# Mutating a minibinder against an Oceanobacillus thiol-disulfide isomerase/thioredoxin

The target is a thiol-disulfide isomerase/thioredoxin from Oceanobacillus.

Target sequence: MKINDRMPDLDESGTWINSSGVRTEDLIGQIPTLIYFWSISCELCEKSLPLINQLRDELQGKLQVISVHTSLSESDNNLPAIREAALEKNITEPLFVDLDETLSTTFNFRYVPAYYVFDENGMLRHSQSGSGNIHLLRRRLERVLKENS

Starting binder: SPRLRERQFLPPGLAELIDNEQEFFDVVEQRLRVLLRDNPGGDPAVLAEFERRFEEQLAAFRAKMAARAAAQ

Folding the sequences together gives this model.
């Protein structure tokens, strides 16, 4: 994805945890959205998730957060294991389980964790991968929040 | 799926997308963990292919970093 690309359609009728489903149009017009990708087999994601959870909680009401599970291999397509991991990792936001890789293919990240910051109009303003640059992600979120206010 | 089978290896062009050594080895570690979990018997062909792609991407990464240093 490139800067200024529109947020891809989320499959409301797909497999969701912590939600009955999310439509993309329901995310647009109010506040910015963070969509991030992780996997149960991603050790690097384990180090990042507590920091993302803290951001989610600090920005509640100001930022919409969507979690996406992407499989790194066929063995990661294990819905019971994904549900258990989401609970253990304190993922309380809507979590889409990308079982057929459609959403992952559309976003086209190279590795996880991967983060995508959309403004209130659903336009991509920032993307990054990796666990080591949470301060950059926070700065980009704050920039988008400031422009929204 | 063929896409998931490829995820256990380093993707082509990875070195061109990454500008620092820590991030490069973070990706290597991520893919190596998946490969080792999915190949507990240590299939030599799978290990050899991972090594080949790793050496290819590492060489490309080092060449990129050396070229940047020379341009400064």
């Amino acid at each position: 994805m490139k800067i200024n690309d529109r947020m891809p359609d989320l499959d409301e009728s797909g497999t969701w945890i912590n939600s009955s489903g999310v439509r993309t149009e329901d995310l647009i017009g109010q506040i910015p959205t963070l969509i991030y990708f992780w996997s149960i087999s991603c050790e690097l994601c384990e180090k990042s998730l507590p920091l993302i959870n803290q951001l989610r909680d600090e920005l509640q009401g100001k930022l919409q957060v969507i979690s996406v599970h992407t499989s790194l291999s066929e063995s990661d397509n294990n819905l019971p294991a994904i549900r258990e991991a989401a609970l253990e990792k304190n993922i309380t936001e809507p979590l889409f389980v990308d079982l057929d890789e459609t959403l992952s293919t559309t976003f086209n990240f190279r590795y996880v964790p991967a983060y995508y910051v959309f403004d209130e109009n659903g336009m991509l303003r920032h993307s990054q991968s990796g666990s080591g640059n949470i301060h950059l992600l926070r700065r980009r979120l704050e920039r988008v929040l400031k422009e929204n206010s | 799926s063929p896409r998931l089978r490829e995820r256990q290896f380093l993707p082509p062009g990875l070195a061109e997308l990454i500008d620092n050594e820590q991030e490069f080895f973070d990706v290597v570690e991520q893919r190596l963990r998946v490969l080792l979990r999915d190949n507990p018997g240590g299939d030599p062909a799978v290990l050899a292919e991972f090594e080949r792609r790793f050496e290819e991407q590492l060489a490309a990464f080092r060449a990129k970093m050396a070229a940047r240093a020379a341009a400064q």

All structures and binding outcomes here are computed predictions, not measurements.

## Round 1: R37G

R37G is predicted to weaken binding. The binder's R37, on helix 2, hydrogen-bonds to target S73 and S75 and forms a salt bridge with target D76. Glycine offers no side chain for these bonds, and the variant cannot be placed reliably on the target.

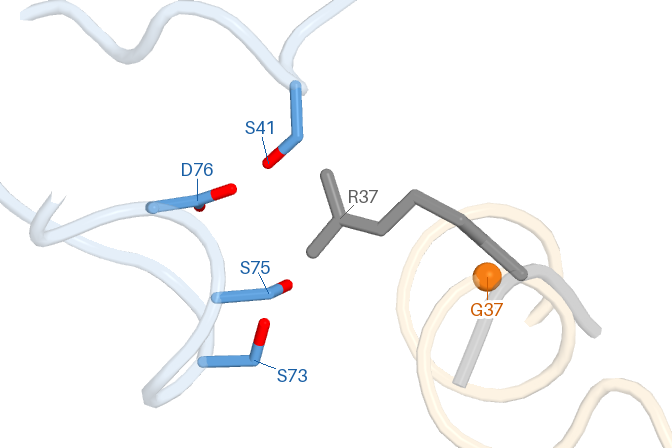
R37G overlaid on the earlier pose near target S73, S75 and D76, with the old side chain gray, the new residue orange and target residues blue. Dashes in these pictures mark polar contacts in a single prediction; the text follows the consensus of the predictions, so the two can differ.

## Round 2: Q30L

With Q30L, the modelled interaction gets much weaker. The binder's Q30, on helix 2, rests against target L72 and Y111 and hydrogen-bonds to the target's V112 backbone. No dependable pose emerges with leucine, which may fit poorly or fail to compensate for that bond in this design.

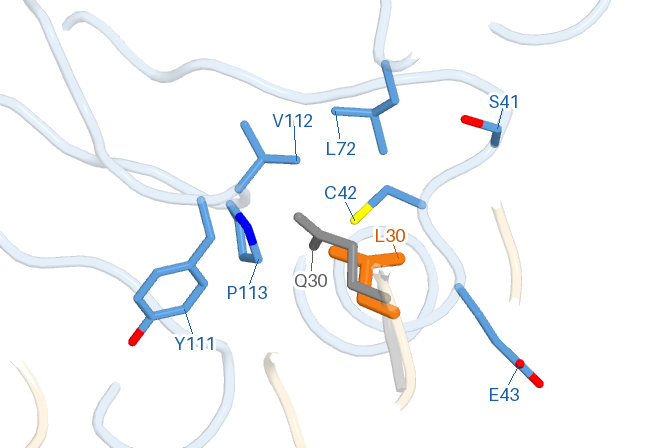
Q30L overlaid on the earlier pose beside target L72, Y111 and V112.

## Round 3: R7E, R31N, D38Q

Together, R7E, R31N and D38Q are expected to hurt binding badly. The binder's R7, on helix 1, bonds to target T70, the S71 backbone and E101, whose charge could repel a glutamate. On helix 2, R31 hydrogen-bonds to the target's R110 backbone, and D38 to target S73 and S75. The variant's placement is uncertain, and no single mutation can be blamed.

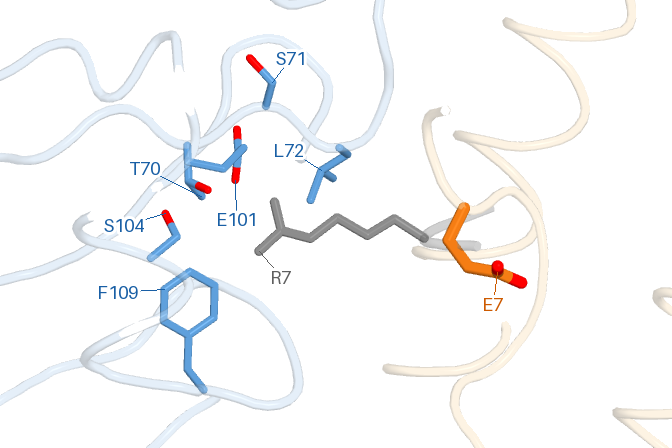
R7E overlaid on the earlier pose near target T70, S71 and E101.

## Round 4: R31M

The R31M variant is predicted to bind worse. Methionine keeps much of arginine's length but cannot donate a hydrogen bond to the target's R110 backbone. The pose becomes doubtful, suggesting that length alone is not enough.

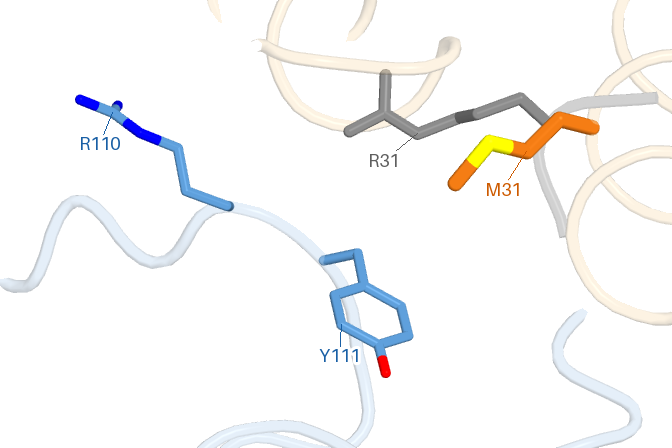
R31M beside target R110 and Y111.

## Round 5: R31E

R31E is also predicted to impair binding, and gives no trustworthy pose. Glutamate might seem a partner for target R110, but the original bond goes to that residue's backbone. The position probably needs a long hydrogen-bond donor.

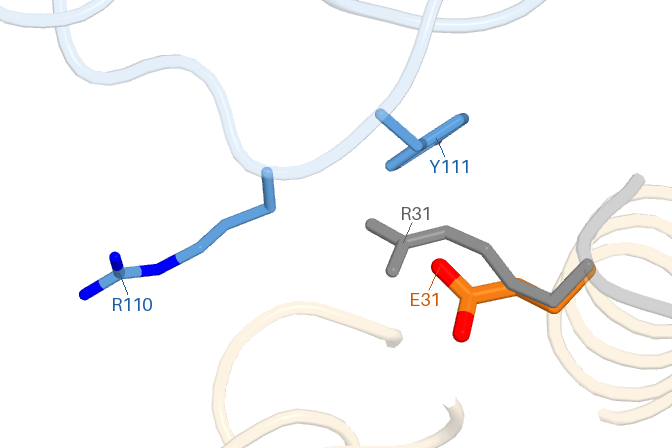
R31E overlaid on the earlier pose near target R110 and Y111.

## Round 6: L4K, D26L, Q30V

Combining L4K, D26L and Q30V is predicted to weaken binding. The binder's L4, on helix 1, lies against target S71, S73, E74 and E101, while its D26, on helix 2, only grazes target L44. Lysine may disturb the packing, and valine cannot supply Q30's hydrogen bond, but the unresolved pose leaves the cause open.

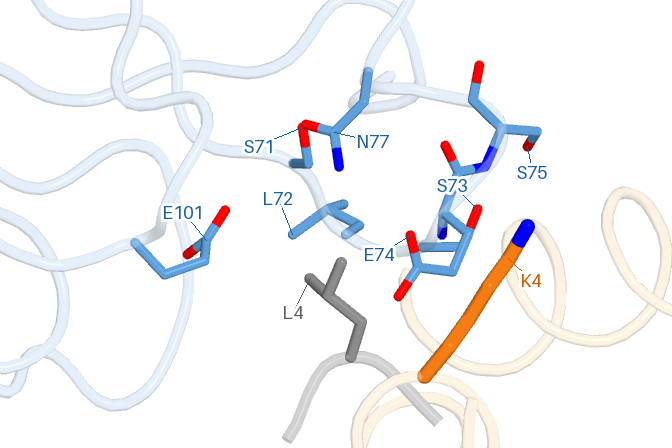
L4K overlaid on the earlier pose among target S71, S73, E74 and E101.

## Round 7: E23R

The modelled interaction gets weaker with E23R. The binder's E23, on helix 2, leans on target Y111, and the arginine variant finds no clear position. A longer, positive side chain may be awkward beside this ring and the neighboring target R110.

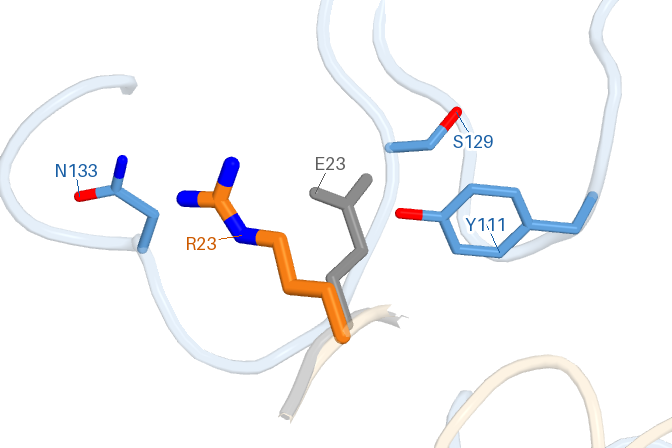
E23R overlaid on the earlier pose near target Y111, S129 and N133.

## Round 8: R7H, V34L, R37E

A variant carrying R7H, V34L and R37E is predicted to bind far worse, with no reliable pose. Histidine shortens the binder's reach toward target T70 and E101, leucine enlarges the helix 2 residue touching target L72, and glutamate could repel target D76. Any of these may contribute.

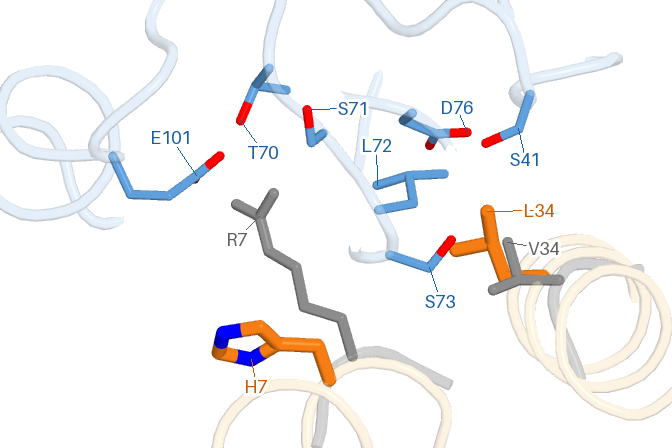
R7H and V34L overlaid on the earlier pose near target T70, L72 and E101.

## Round 9: Q8F, E23F, Q30W

Q8F, E23F and Q30W together are predicted to impair binding severely. The binder's Q8, on helix 1, has no lasting target contact, but its E23 and Q30 both touch target Y111. Large rings could crowd that area, though the variant is too poorly placed to tell.

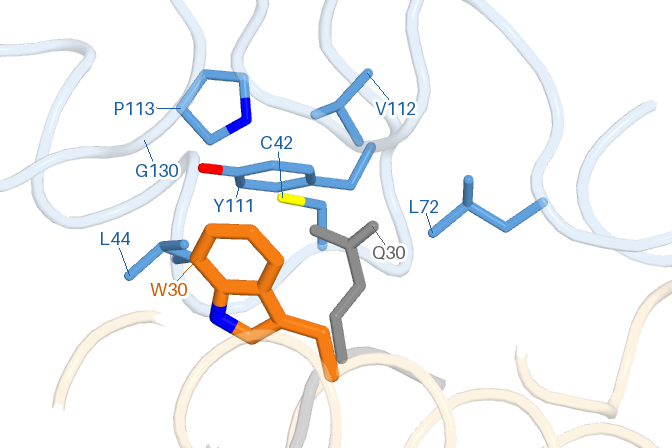
Q30W overlaid on the earlier pose near target L44, L72 and Y111.

## Round 10: D38R

D38R is expected to hurt binding greatly, and leaves the pose undetermined. The binder's short aspartate can accept hydrogen bonds from target S73 and S75. Arginine is a long donor and probably cannot reproduce that arrangement.

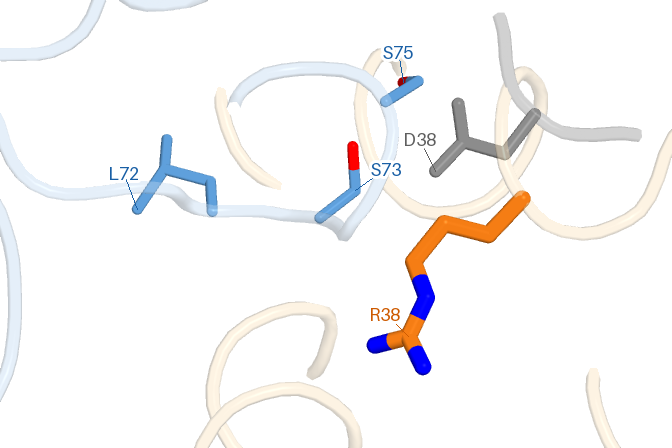
D38R beside target L72, S73 and S75.

## Round 11: R37F

Binding is predicted to weaken with R37F, and no convincing pose appears. Phenylalanine has bulk but cannot replace the bonds to target S73, S75 and D76, so this site seems to need arginine's polar, charged tip. The starting binder remains the best design so far.

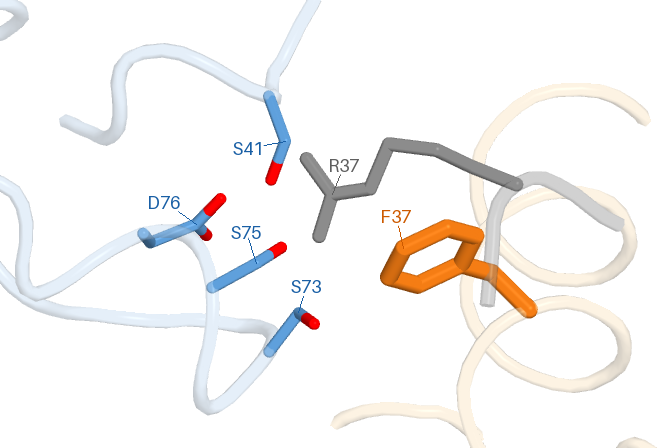
R37F near target S41, S73, S75 and D76.

## Round 12: L17A

L17A is predicted to improve binding. Alanine, in the binder's loop before helix 2, keeps leucine's contact with target R110. Nearby, the binder's P12 backbone gains a hydrogen bond to target R110, and its L14 and I18 now touch target Y111, although its Q30 loses the bond to target V112. The smaller residue may let the loop settle closer. This becomes the best design so far.

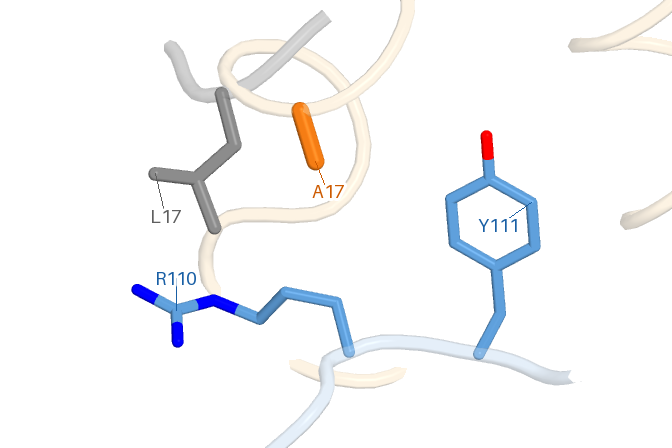
L17A beside target R110 and Y111.

## Round 13: R3H, I18W, R37Y

Adding R3H, I18W and R37Y is predicted to weaken binding sharply. In the best design so far, R3 on helix 1 contacts target E101 and T105, loop residue I18 touches target Y111, and R37 bonds to target S41, S73, S75 and D76. The variant has no settled pose. Losing the D76 salt bridge is a plausible cause, but the other mutations may matter too.

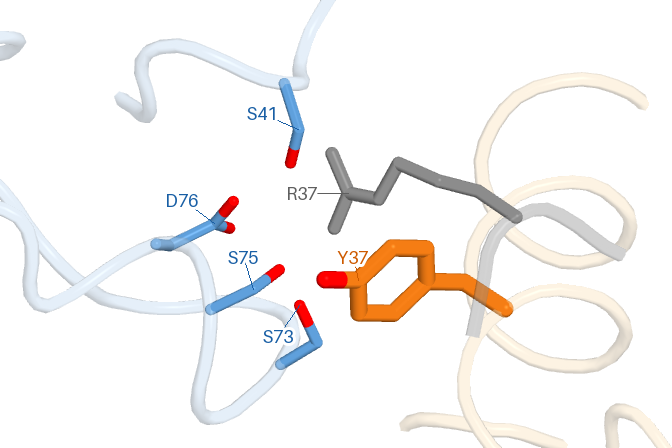
R37Y near target S41, S73, S75 and D76.

## Round 14: E23T, E29A, Q30I

With E23T, E29A and Q30I, the modelled interaction gets stronger. The binder's T23 still touches target Y111, without glutamate's hydrogen bond to it. Binder position 29, also on helix 2, makes no consistent contact either way. Where Q30 met target C42 and L72, I30 meets target C42 and L44, and the binder's A17 now reaches target Y111.

Isoleucine plausibly suits this nonpolar patch. Leucine's different outcome in round 2 could reflect its shape, or the V112 bond that glutamine still had to lose then. No mutation can be credited alone, and all three are carried forward.

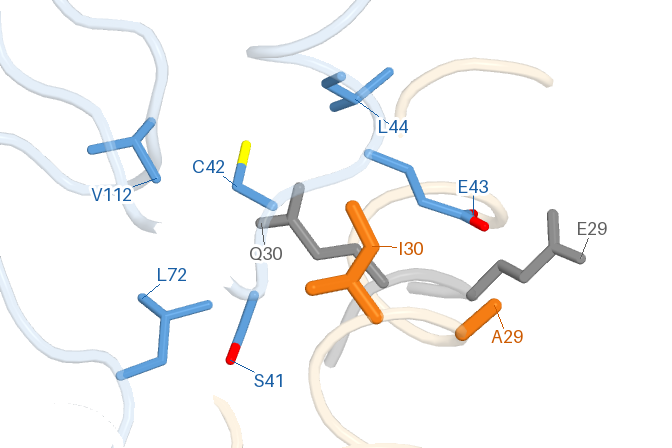
Q30I and E29A near target C42, L44 and L72.

## Round 15: V27M

The V27M variant is predicted to bind much worse and is dropped. The binder's V27, on helix 2, sits against target Y111, and methionine touches both Y111 and target L44. The added contact does not explain the loss, though a longer side chain may strain a snug fit.

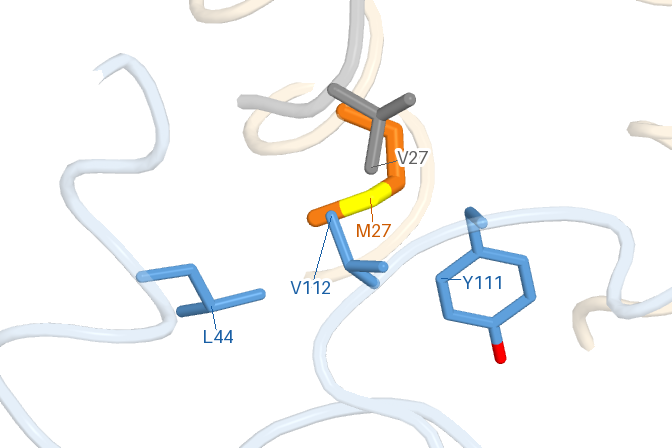
V27M beside target L44, Y111 and V112.

## Round 16: L4F

L4F leaves predicted binding about the same. Phenylalanine keeps leucine's contacts with target S73, E74 and E101 and adds target S71, while the binder's A17 loses touch with target Y111. The site seems to accept a ring without rewarding it, so leucine stays.

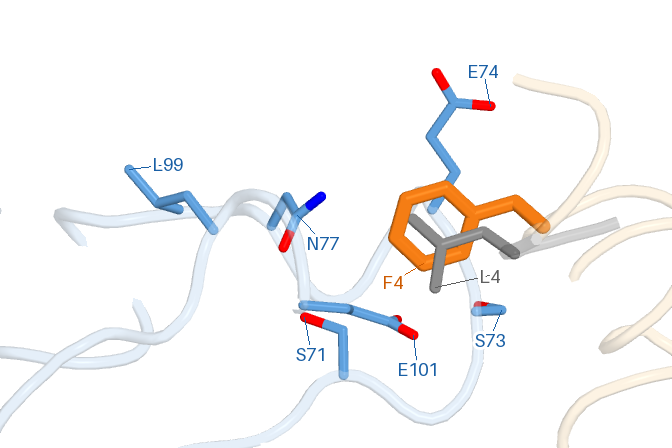
L4F among target S71, S73, E74 and E101.

## Round 17: V46K

V46K is predicted to strengthen binding and is kept. Neither valine nor lysine at this position on the binder's helix 3 makes steady contact with the target. Elsewhere, the binder's R3 gains a salt bridge with target E101. Any effect is presumably indirect, and the contacts do not reveal how it arises.

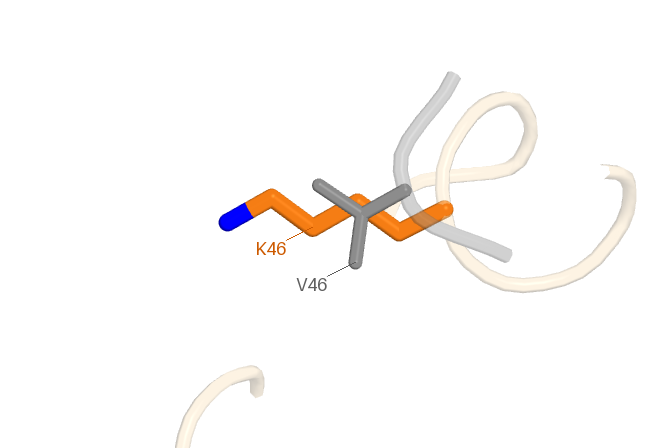
V46K, with no target residue close enough to be drawn.

## What the predictions favor

The best design overall carries L17A, E23T, E29A, Q30I and V46K. It has a confidently modelled interface and is predicted to bind far better than the starting binder.

Final binder: SPRLRERQFLPPGLAEAIDNEQTFFDVVAIRLRVLLRDNPGGDPAKLAEFERRFEEQLAAFRAKMAARAAAQ

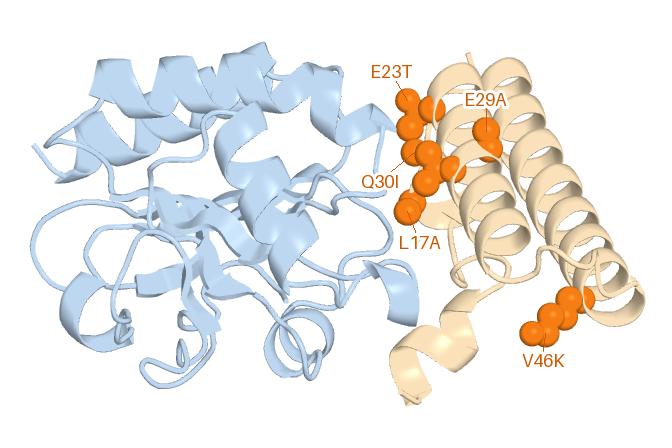
The final complex, with the target pale blue, the binder pale orange and side chains that differ from the start as orange spheres.

The predictions favor keeping the binder's polar anchors on helix 2: R37 for target S41, S73, S75 and D76, D38 for target S73 and S75, and R31 as a long donor, now to the target's L72 backbone. The binder's R33 and R3 pair with target E43 and E101, and its R7 now bonds to the target's F109 and R110 backbone, though none of these is tested alone.

Around target R110 and Y111, the predictions favor compact side chains, with alanine at binder position 17 and valine at 27, supported by the binder's L14 and I18. Binder T23 and I30 fit against target Y111 and L44 respectively, but are favored only as part of a combination. Binder V34 covers target L72, and position 4 takes leucine or phenylalanine.

In the binder, the predictions argue against removing the positive charge at 31 or 37, placing arginine at 23 or 38, lengthening the side chain at 27, or assuming that any hydrophobic residue will do at 30.